Researcher: The target is a bacterial DUF6922 domain-containing protein, possibly just one domain of it. Its site is mostly helical, mixing aromatic, aliphatic and charged side chains. The binder is a nanobody, numbered sequentially rather than by an antibody scheme.

Target: MAKVKIPKKMKWLFWSYDINSLDLKEDKDYIISQVLNYGTWEDLKWLFKVYSEEEIKKIIKNPQRGLWFKKVLNFWTTIFNIQLKKEIRDKAIFR

Starting nanobody: EVKLVESGGGLVQPGGSLRLSCAASGSKVNLIITGWYRQTPGKQRDLVADILGDIATRYGDSVKGRFTISRDNTKNTVYLQMNSLKPEDTAVYYCYGIKFGKDEYWGQGTQVTVSS

Backbone model:
Amino acid sequence: MAKVKIPKKMKWLFWSYDINSLDLKEDKDYIISQVLNYGTWEDLKWLFKVYSEEEIKKIIKNPQRGLWFKKVLNFWTTIFNIQLKKEIRDKAIFR
Amino acid sequence: EVKLVESGGGLVQPGGSLRLSCAASGSKVNLIITGWYRQTPGKQRDLVADILGDIATRYGDSVKGRFTISRDNTKNTVYLQMNSLKPEDTAVYYCYGIKFGKDEYWGQGTQVTVSS
């Protein structure tokens, strides 16, 4: 399989990984979560071209435990008109 | 496929105002980011303003406080209100948009000329 190219200037978003080893399909949840939480406007534009609306909404609807800034999660649920149960939202937010 | 059509450009005196419109048409128009870039001869396109959904806006430094971007989702139209125009604002203004899973869409451009 050809590896999917993540722009080099986005390397800092994935500080725990070798960017060349990330796979857009296998690591989708992580990539989407990191760009939505930490990305610049240009990083978001890249993300939106690479992933479908449904793929991005799925990650926001099922936010990974402890990965999200409160304001960021509130922003994206507003943008996509997503309702999260309180317990799901509270578990996703950084302590 | 999405098609973007700009209107509202023209000749205006310094200090004047113009309102640019960009109508999006085509099957299933759902643009997550829409906005405007401008280009002067011999230079690259510069960000003027863009809007994420209809909530978050971004402006180029040279137009902050003078230009306002807005979006009417019912008409699939984005607007650029340009006030206090200066000769330096003379450019071709391009509408653009991002649809999920696609490369950027661009309009053909509309000329804005600010001159005495």

Modeller: All the structures and outcomes here are computed predictions, so real binding may differ.

Researcher: What happens with threonine in place of Ile55 and leucine in place of Lys102 in the nanobody?

Modeller: Ile55 rests on the target's Ile79, while Lys102 grazes its Lys49. The pair is expected to hurt badly, leaving no reliable binding pose. Lost hydrophobic contact may contribute, but the two effects can't be separated.

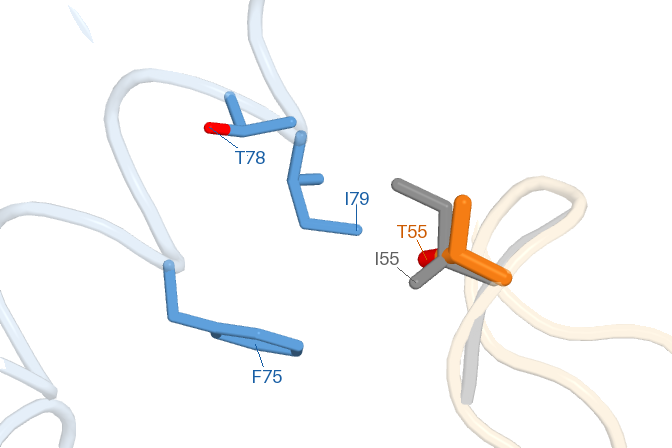
Threonine in place of Ile55 near target Phe75, Thr78 and Ile79, with the old side chain gray, the new orange and target residues blue. Here and below, any dashes link polar atoms that lie close in one sampled model; only those that persist from model to model count as bonds in the text.

Researcher: And lysine in place of Leu52, with isoleucine in place of Phe100?

Modeller: Leu52, in CDR2, meets target Trp41, Phe48, Phe75 and Trp76. Phe100, in CDR3, covers target Phe48, Ser52, Glu53, Ile56 and Phe80. This too is expected to hurt greatly. The nanobody's placement becomes uncertain, perhaps because burying a charge among hydrophobic rings is costly.

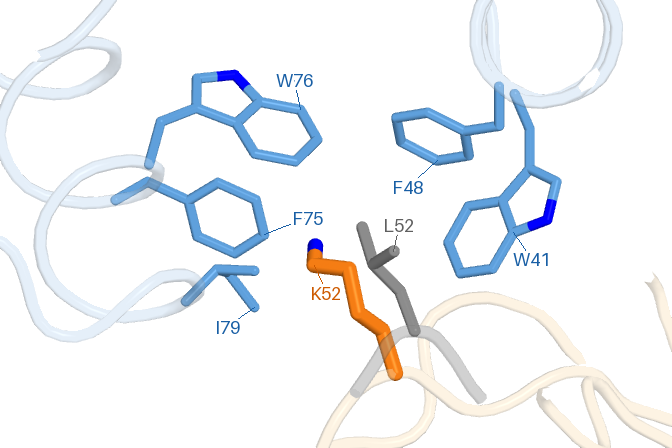
Lysine in place of Leu52, overlaid on the earlier pose, with target Trp41, Phe48, Phe75 and Trp76.

Researcher: What about just tyrosine in place of Phe100?

Modeller: That adds a hydroxyl to the ring lying against target Phe48, Ile56 and Phe80, and is expected to hurt severely. No dependable pose emerges; possibly the hydroxyl lacks room or a hydrogen-bond partner.

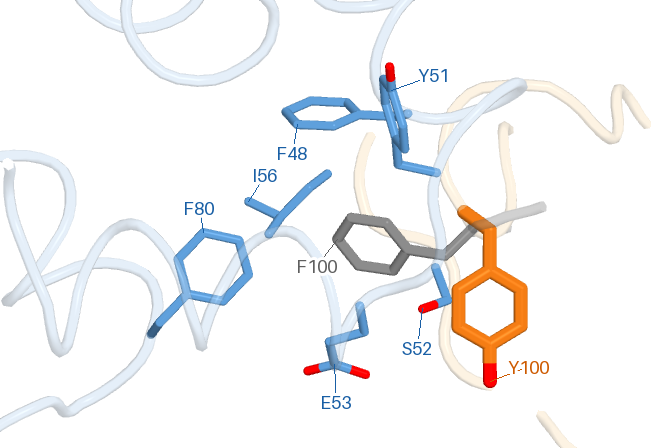
Tyrosine in place of Phe100, overlaid on the earlier pose, with target Phe48, Ile56 and Phe80.

Researcher: Asparagine in place of Asp103?

Modeller: Asp103, in CDR3, only brushes target Lys49. Removing its charge is expected to help, and this becomes the working design. Asparagine makes equally little contact, so the interface doesn't explain the gain.

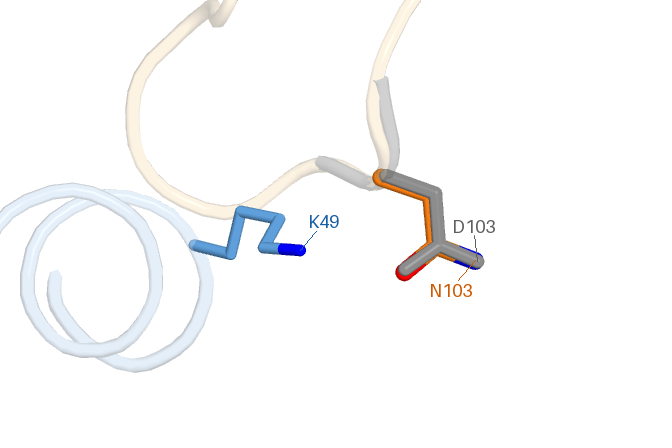
Asparagine in place of Asp103, beside target Lys49.

Researcher: Building on that, valine in place of Ile98?

Modeller: Ile98, in CDR3, leans on target Lys45. Little change is expected, so isoleucine stays. The shorter valine just skims target Lys45 and Phe48, and binder Glu104 loses its packing and salt bridge with target Lys49, suggesting those contacts are dispensable here.

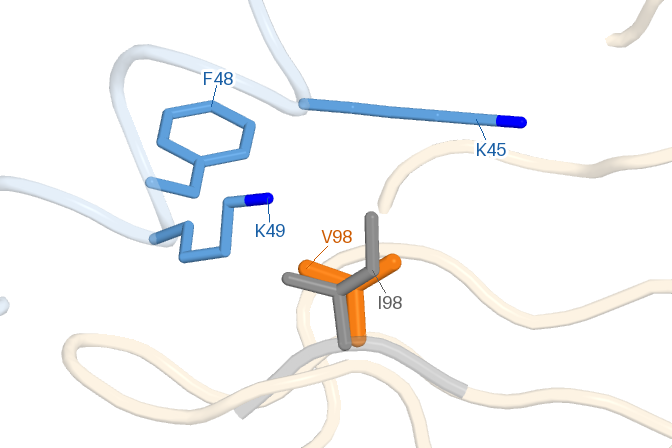
Valine in place of Ile98, with target Lys45, Phe48 and Lys49.

Researcher: How about tyrosine in place of Ala56 and tryptophan in place of Arg58?

Modeller: Both are in CDR2. Ala56 touches target Phe75; Arg58 lies against target Trp41 and forms a salt bridge with its Glu42, but sits near its like-charged Lys45. The predicted result is about level, and neither is kept. Tyrosine reaches Trp41 as well as Phe75, while the new tryptophan finds no steady partner. Binder Lys102 gains a backbone hydrogen bond to target Lys49, but packing on Lys45 thins, so gains and losses may cancel.

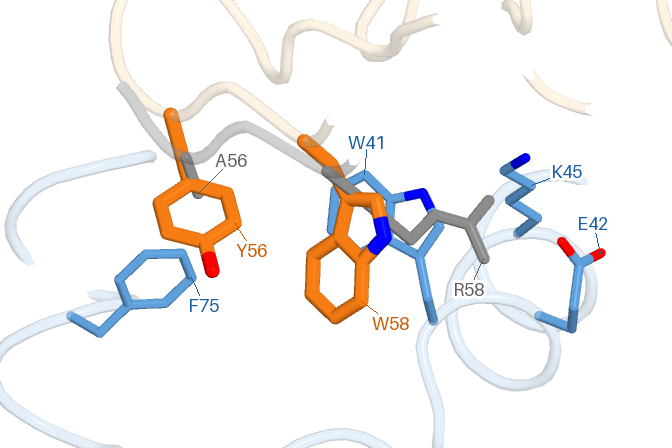
Tyrosine in place of Ala56 and tryptophan in place of Arg58, with target Trp41, Glu42, Lys45 and Phe75.

Researcher: Tyrosine in place of Ile33, plus glutamate in place of Arg58?

Modeller: Ile33, in CDR1, contacts target Trp41, Lys45 and Phe48, and Arg58 pairs with target Glu42. Together these substitutions are expected to hurt. Tyrosine adds contact with target Leu44, while glutamate keeps Trp41 but loses the salt bridge. An acid near Glu42 may be unfavorable, though the bulkier tyrosine could also matter.

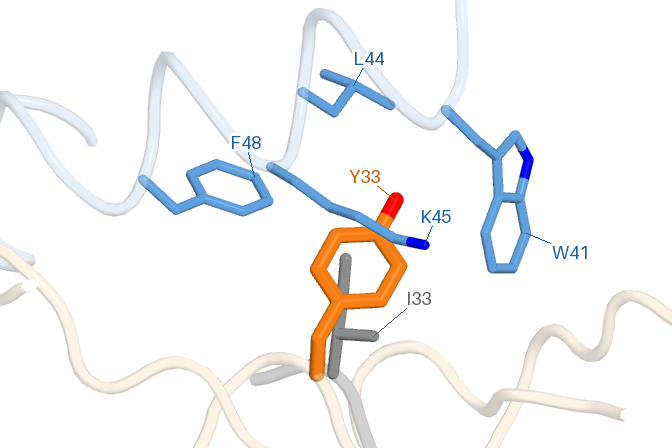
Tyrosine in place of Ile33, with target Trp41, Leu44, Lys45 and Phe48.

Researcher: What of leucine in place of both Ala56 and Phe100?

Modeller: Ala56 sits on target Phe75, and Phe100 spans the patch around target Phe48. The combination is expected to hurt. Binder Leu56 touches target Trp41 instead, and Leu100 misses target Ser52 and Ile56. Target Lys45 also loses its salt bridge to binder Asp50 and hydrogen bond to binder Tyr96, which may account for the decline.

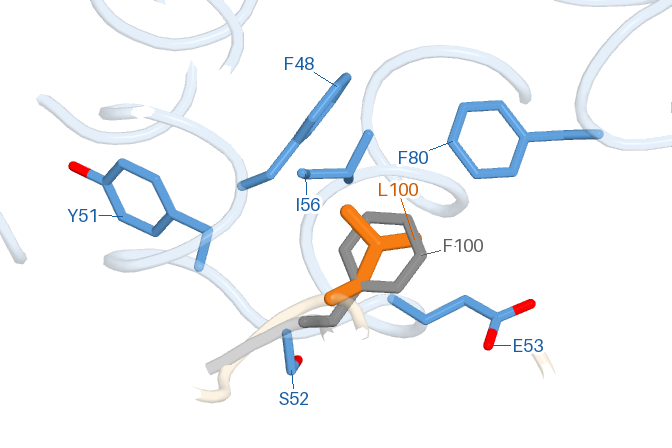
Leucine in place of Phe100, with target Phe48, Ser52, Glu53, Ile56 and Phe80.

Researcher: Tyrosine in place of Arg58, with tryptophan in place of Lys102?

Modeller: Arg58 engages target Trp41 and Glu42, whereas Lys102 hardly reaches target Lys49. These substitutions are expected to hurt a great deal. Without a trustworthy pose, contacts can't show which is responsible.

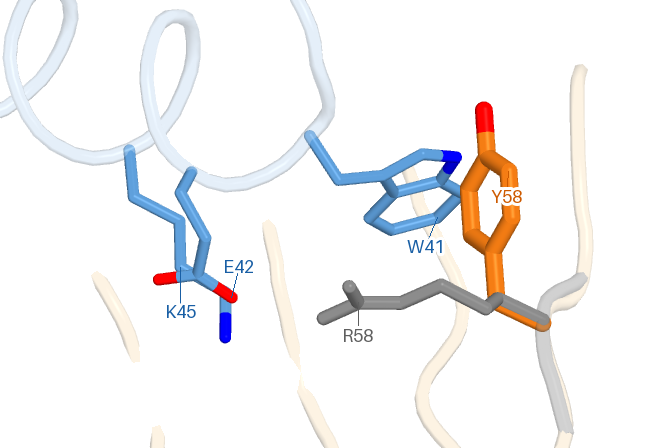
Tyrosine in place of Arg58, overlaid on the earlier pose, with target Trp41, Glu42 and Lys45.

Researcher: And isoleucine in place of Leu52, with lysine in place of Gly53?

Modeller: In the working design, Leu52 nestles among target Trp41, Phe75, Trp76 and Ile79, and Gly53 has no consistent contact. The pair is expected to help, and both carry forward. Isoleucine keeps the same partners, while lysine lies against Ile79. A better-fitting branched shape or extra packing from lysine's hydrocarbon stem could explain it, but neither is isolated.

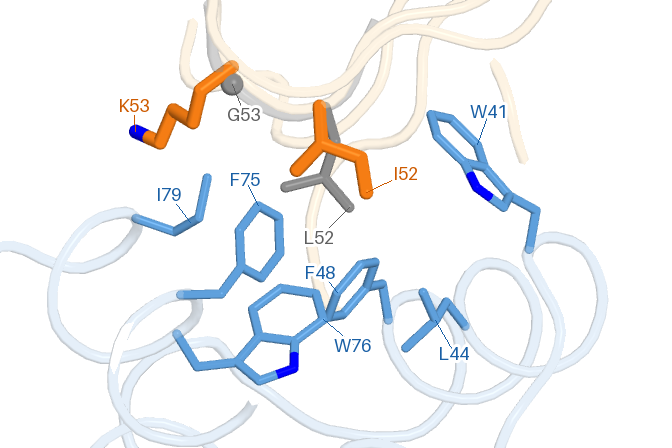
Isoleucine in place of Leu52 and lysine in place of Gly53, with target Trp41, Phe75, Trp76 and Ile79.

Researcher: From there, asparagine in place of Asp50 and valine in place of Ile98?

Modeller: Asp50, in CDR2, rests against target Trp41 and forms a salt bridge with its Lys45, which Ile98 also touches. Changing both is expected to hurt sharply. Asparagine retains Trp41 but loses the bridge, valine only grazes target Phe48, and binder Arg58 separates from target Glu42. Since valine alone is tolerated in an earlier design, the missing charge is the likelier cause.

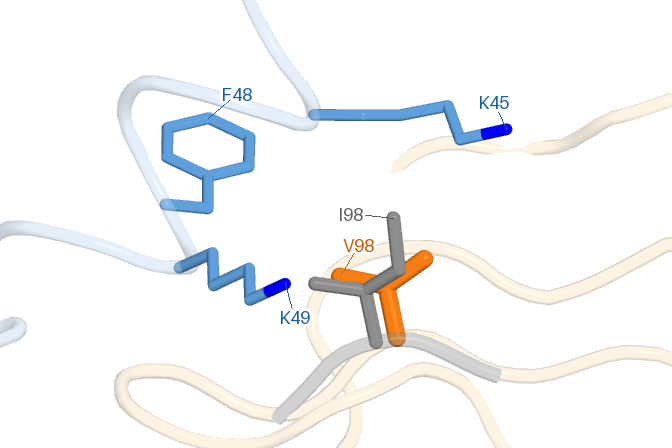
Valine in place of Ile98, near target Lys45, Phe48 and Lys49.

Researcher: What does phenylalanine in place of Asp50 do?

Modeller: It replaces the acid beside target Trp41 and Lys45 with a large ring, which is expected to hurt badly. No convincing pose remains, plausibly reflecting both lost charge pairing and crowding.

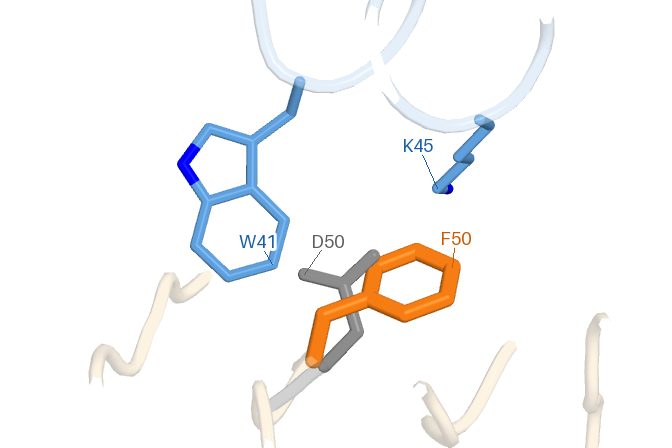
Phenylalanine in place of Asp50, overlaid on the earlier pose, with target Trp41 and Lys45.

Researcher: Asparagine in place of Asp50, with aspartate in place of Glu104?

Modeller: The original acids pair with target Lys45 and Lys49, respectively. Again, the change is expected to hurt greatly. Asp104 keeps its salt bridge, but those to target Lys45 and Glu42 disappear. Binder Lys53 leaves target Ile79 to pair with target Glu53, apparently without compensating. The shared feature of these designs points to Asp50's charge.

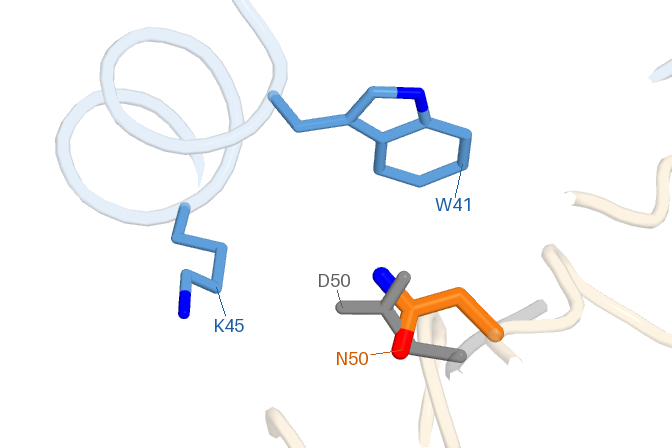
Asparagine in place of Asp50, with target Trp41 and Lys45.

Researcher: How about lysine in place of Asn30?

Modeller: Asn30, in CDR1, hydrogen-bonds to target Glu53. No real difference is expected, and the working design stands. Despite its opposite charge, lysine scarcely meets that glutamate. A new hydrogen bond from binder Lys53 to the backbone of target Ile79 may offset the loss.

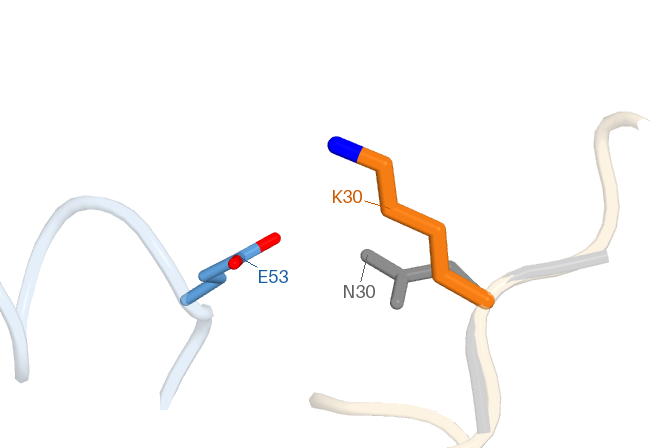
Lysine in place of Asn30, beside target Glu53.

Researcher: Phenylalanine in place of Ile51, and threonine in place of Gly101?

Modeller: Ile51 brushes target Trp41, and Gly101 makes a backbone-to-backbone hydrogen bond with target Phe48. The two are expected to hurt severely. Yet those contacts persist, and threonine adds packing on target Tyr51 and Ser52. Contacts don't explain this; loop strain or crowding inside the nanobody might.

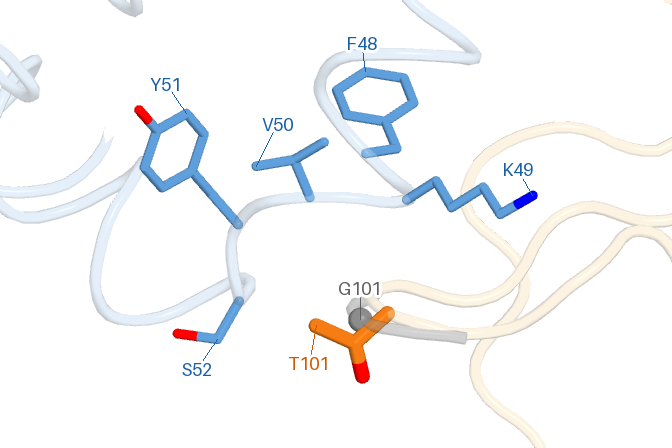
Threonine in place of Gly101, with target Phe48, Tyr51 and Ser52.

Researcher: Valine in place of Phe100?

Modeller: The ring touches target Phe48, Ser52, Glu53, Ile56 and Phe80. Valine is expected to be roughly neutral, so phenylalanine stays. Valine holds only the first three partners, while binder Ile32 takes over from Ile55 on target Ile79. A ring therefore seems unnecessary here, which cautions against blaming isoleucine or leucine at this position for the earlier paired results.

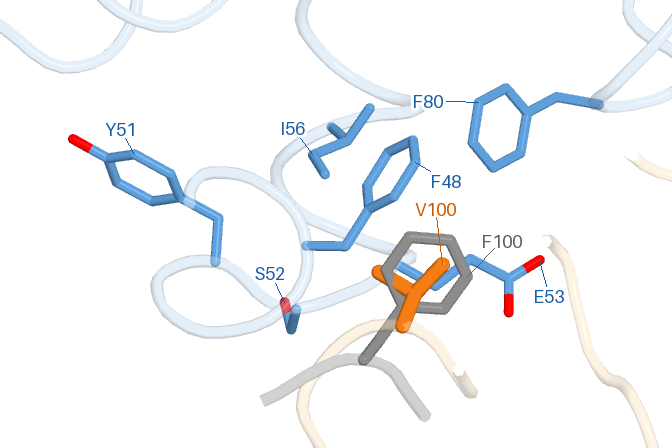
Valine in place of Phe100, with target Phe48, Ser52, Glu53, Ile56 and Phe80.

Researcher: And proline in place of Ile52, with methionine in place of Thr57?

Modeller: Ile52 sits among target Trp41, Phe75, Trp76 and Ile79, while Thr57 only skims Trp41. This pair is expected to hurt heavily. The pose becomes unreliable, perhaps because proline distorts CDR2 and covers less of the patch, though methionine may contribute.

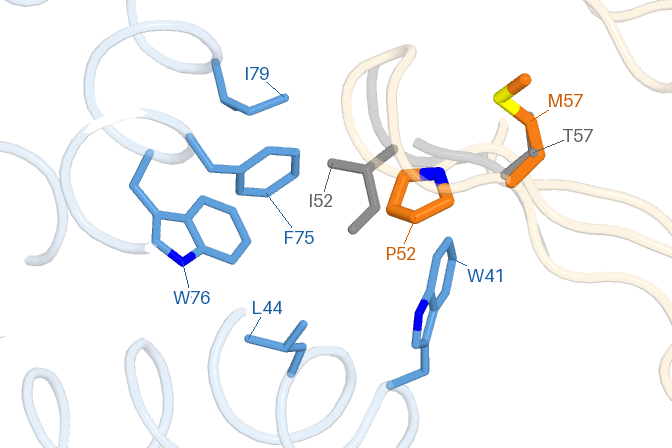
Proline in place of Ile52 and methionine in place of Thr57, overlaid on the earlier pose, with target Trp41, Phe75, Trp76 and Ile79.

Researcher: Which design comes out best overall?

Modeller: The one with isoleucine in place of Leu52, lysine in place of Gly53 and asparagine in place of Asp103. It is predicted to be far better than the start, with a confidently modelled interface.

Its sequence: EVKLVESGGGLVQPGGSLRLSCAASGSKVNLIITGWYRQTPGKQRDLVADIIKDIATRYGDSVKGRFTISRDNTKNTVYLQMNSLKPEDTAVYYCYGIKFGKNEYWGQGTQVTVSS

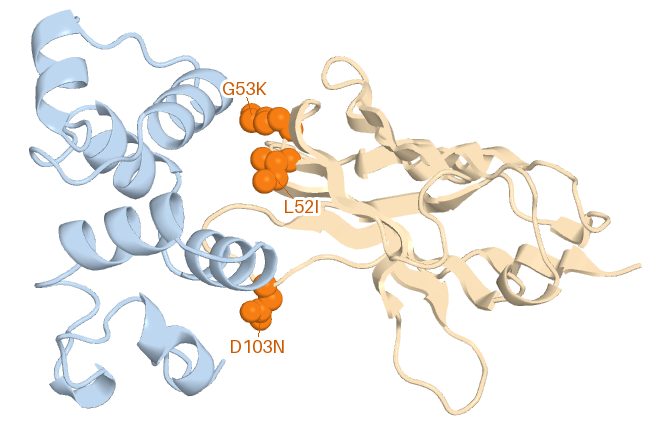
The whole final complex, target pale blue and binder pale orange, with side chains that differ from the start as orange spheres.

Researcher: So what does this target want from a binder?

Modeller: The predictions most consistently favor aspartate at binder position 50, paired with target Lys45. They favor a branched hydrophobic residue at 52 against target Trp41, Phe75 and Trp76, accompanied by lysine at 53 reaching target Ile79. In CDR3, they accept phenylalanine or valine at 100 against target Phe48 and prefer asparagine to aspartate at 103.

They argue against removing the acid at 50 or putting tyrosine at 100. Less certainly, because the evidence comes from paired substitutions, they favor keeping binder Ile55, Gly101 and Lys102 and avoiding lysine or proline at 52.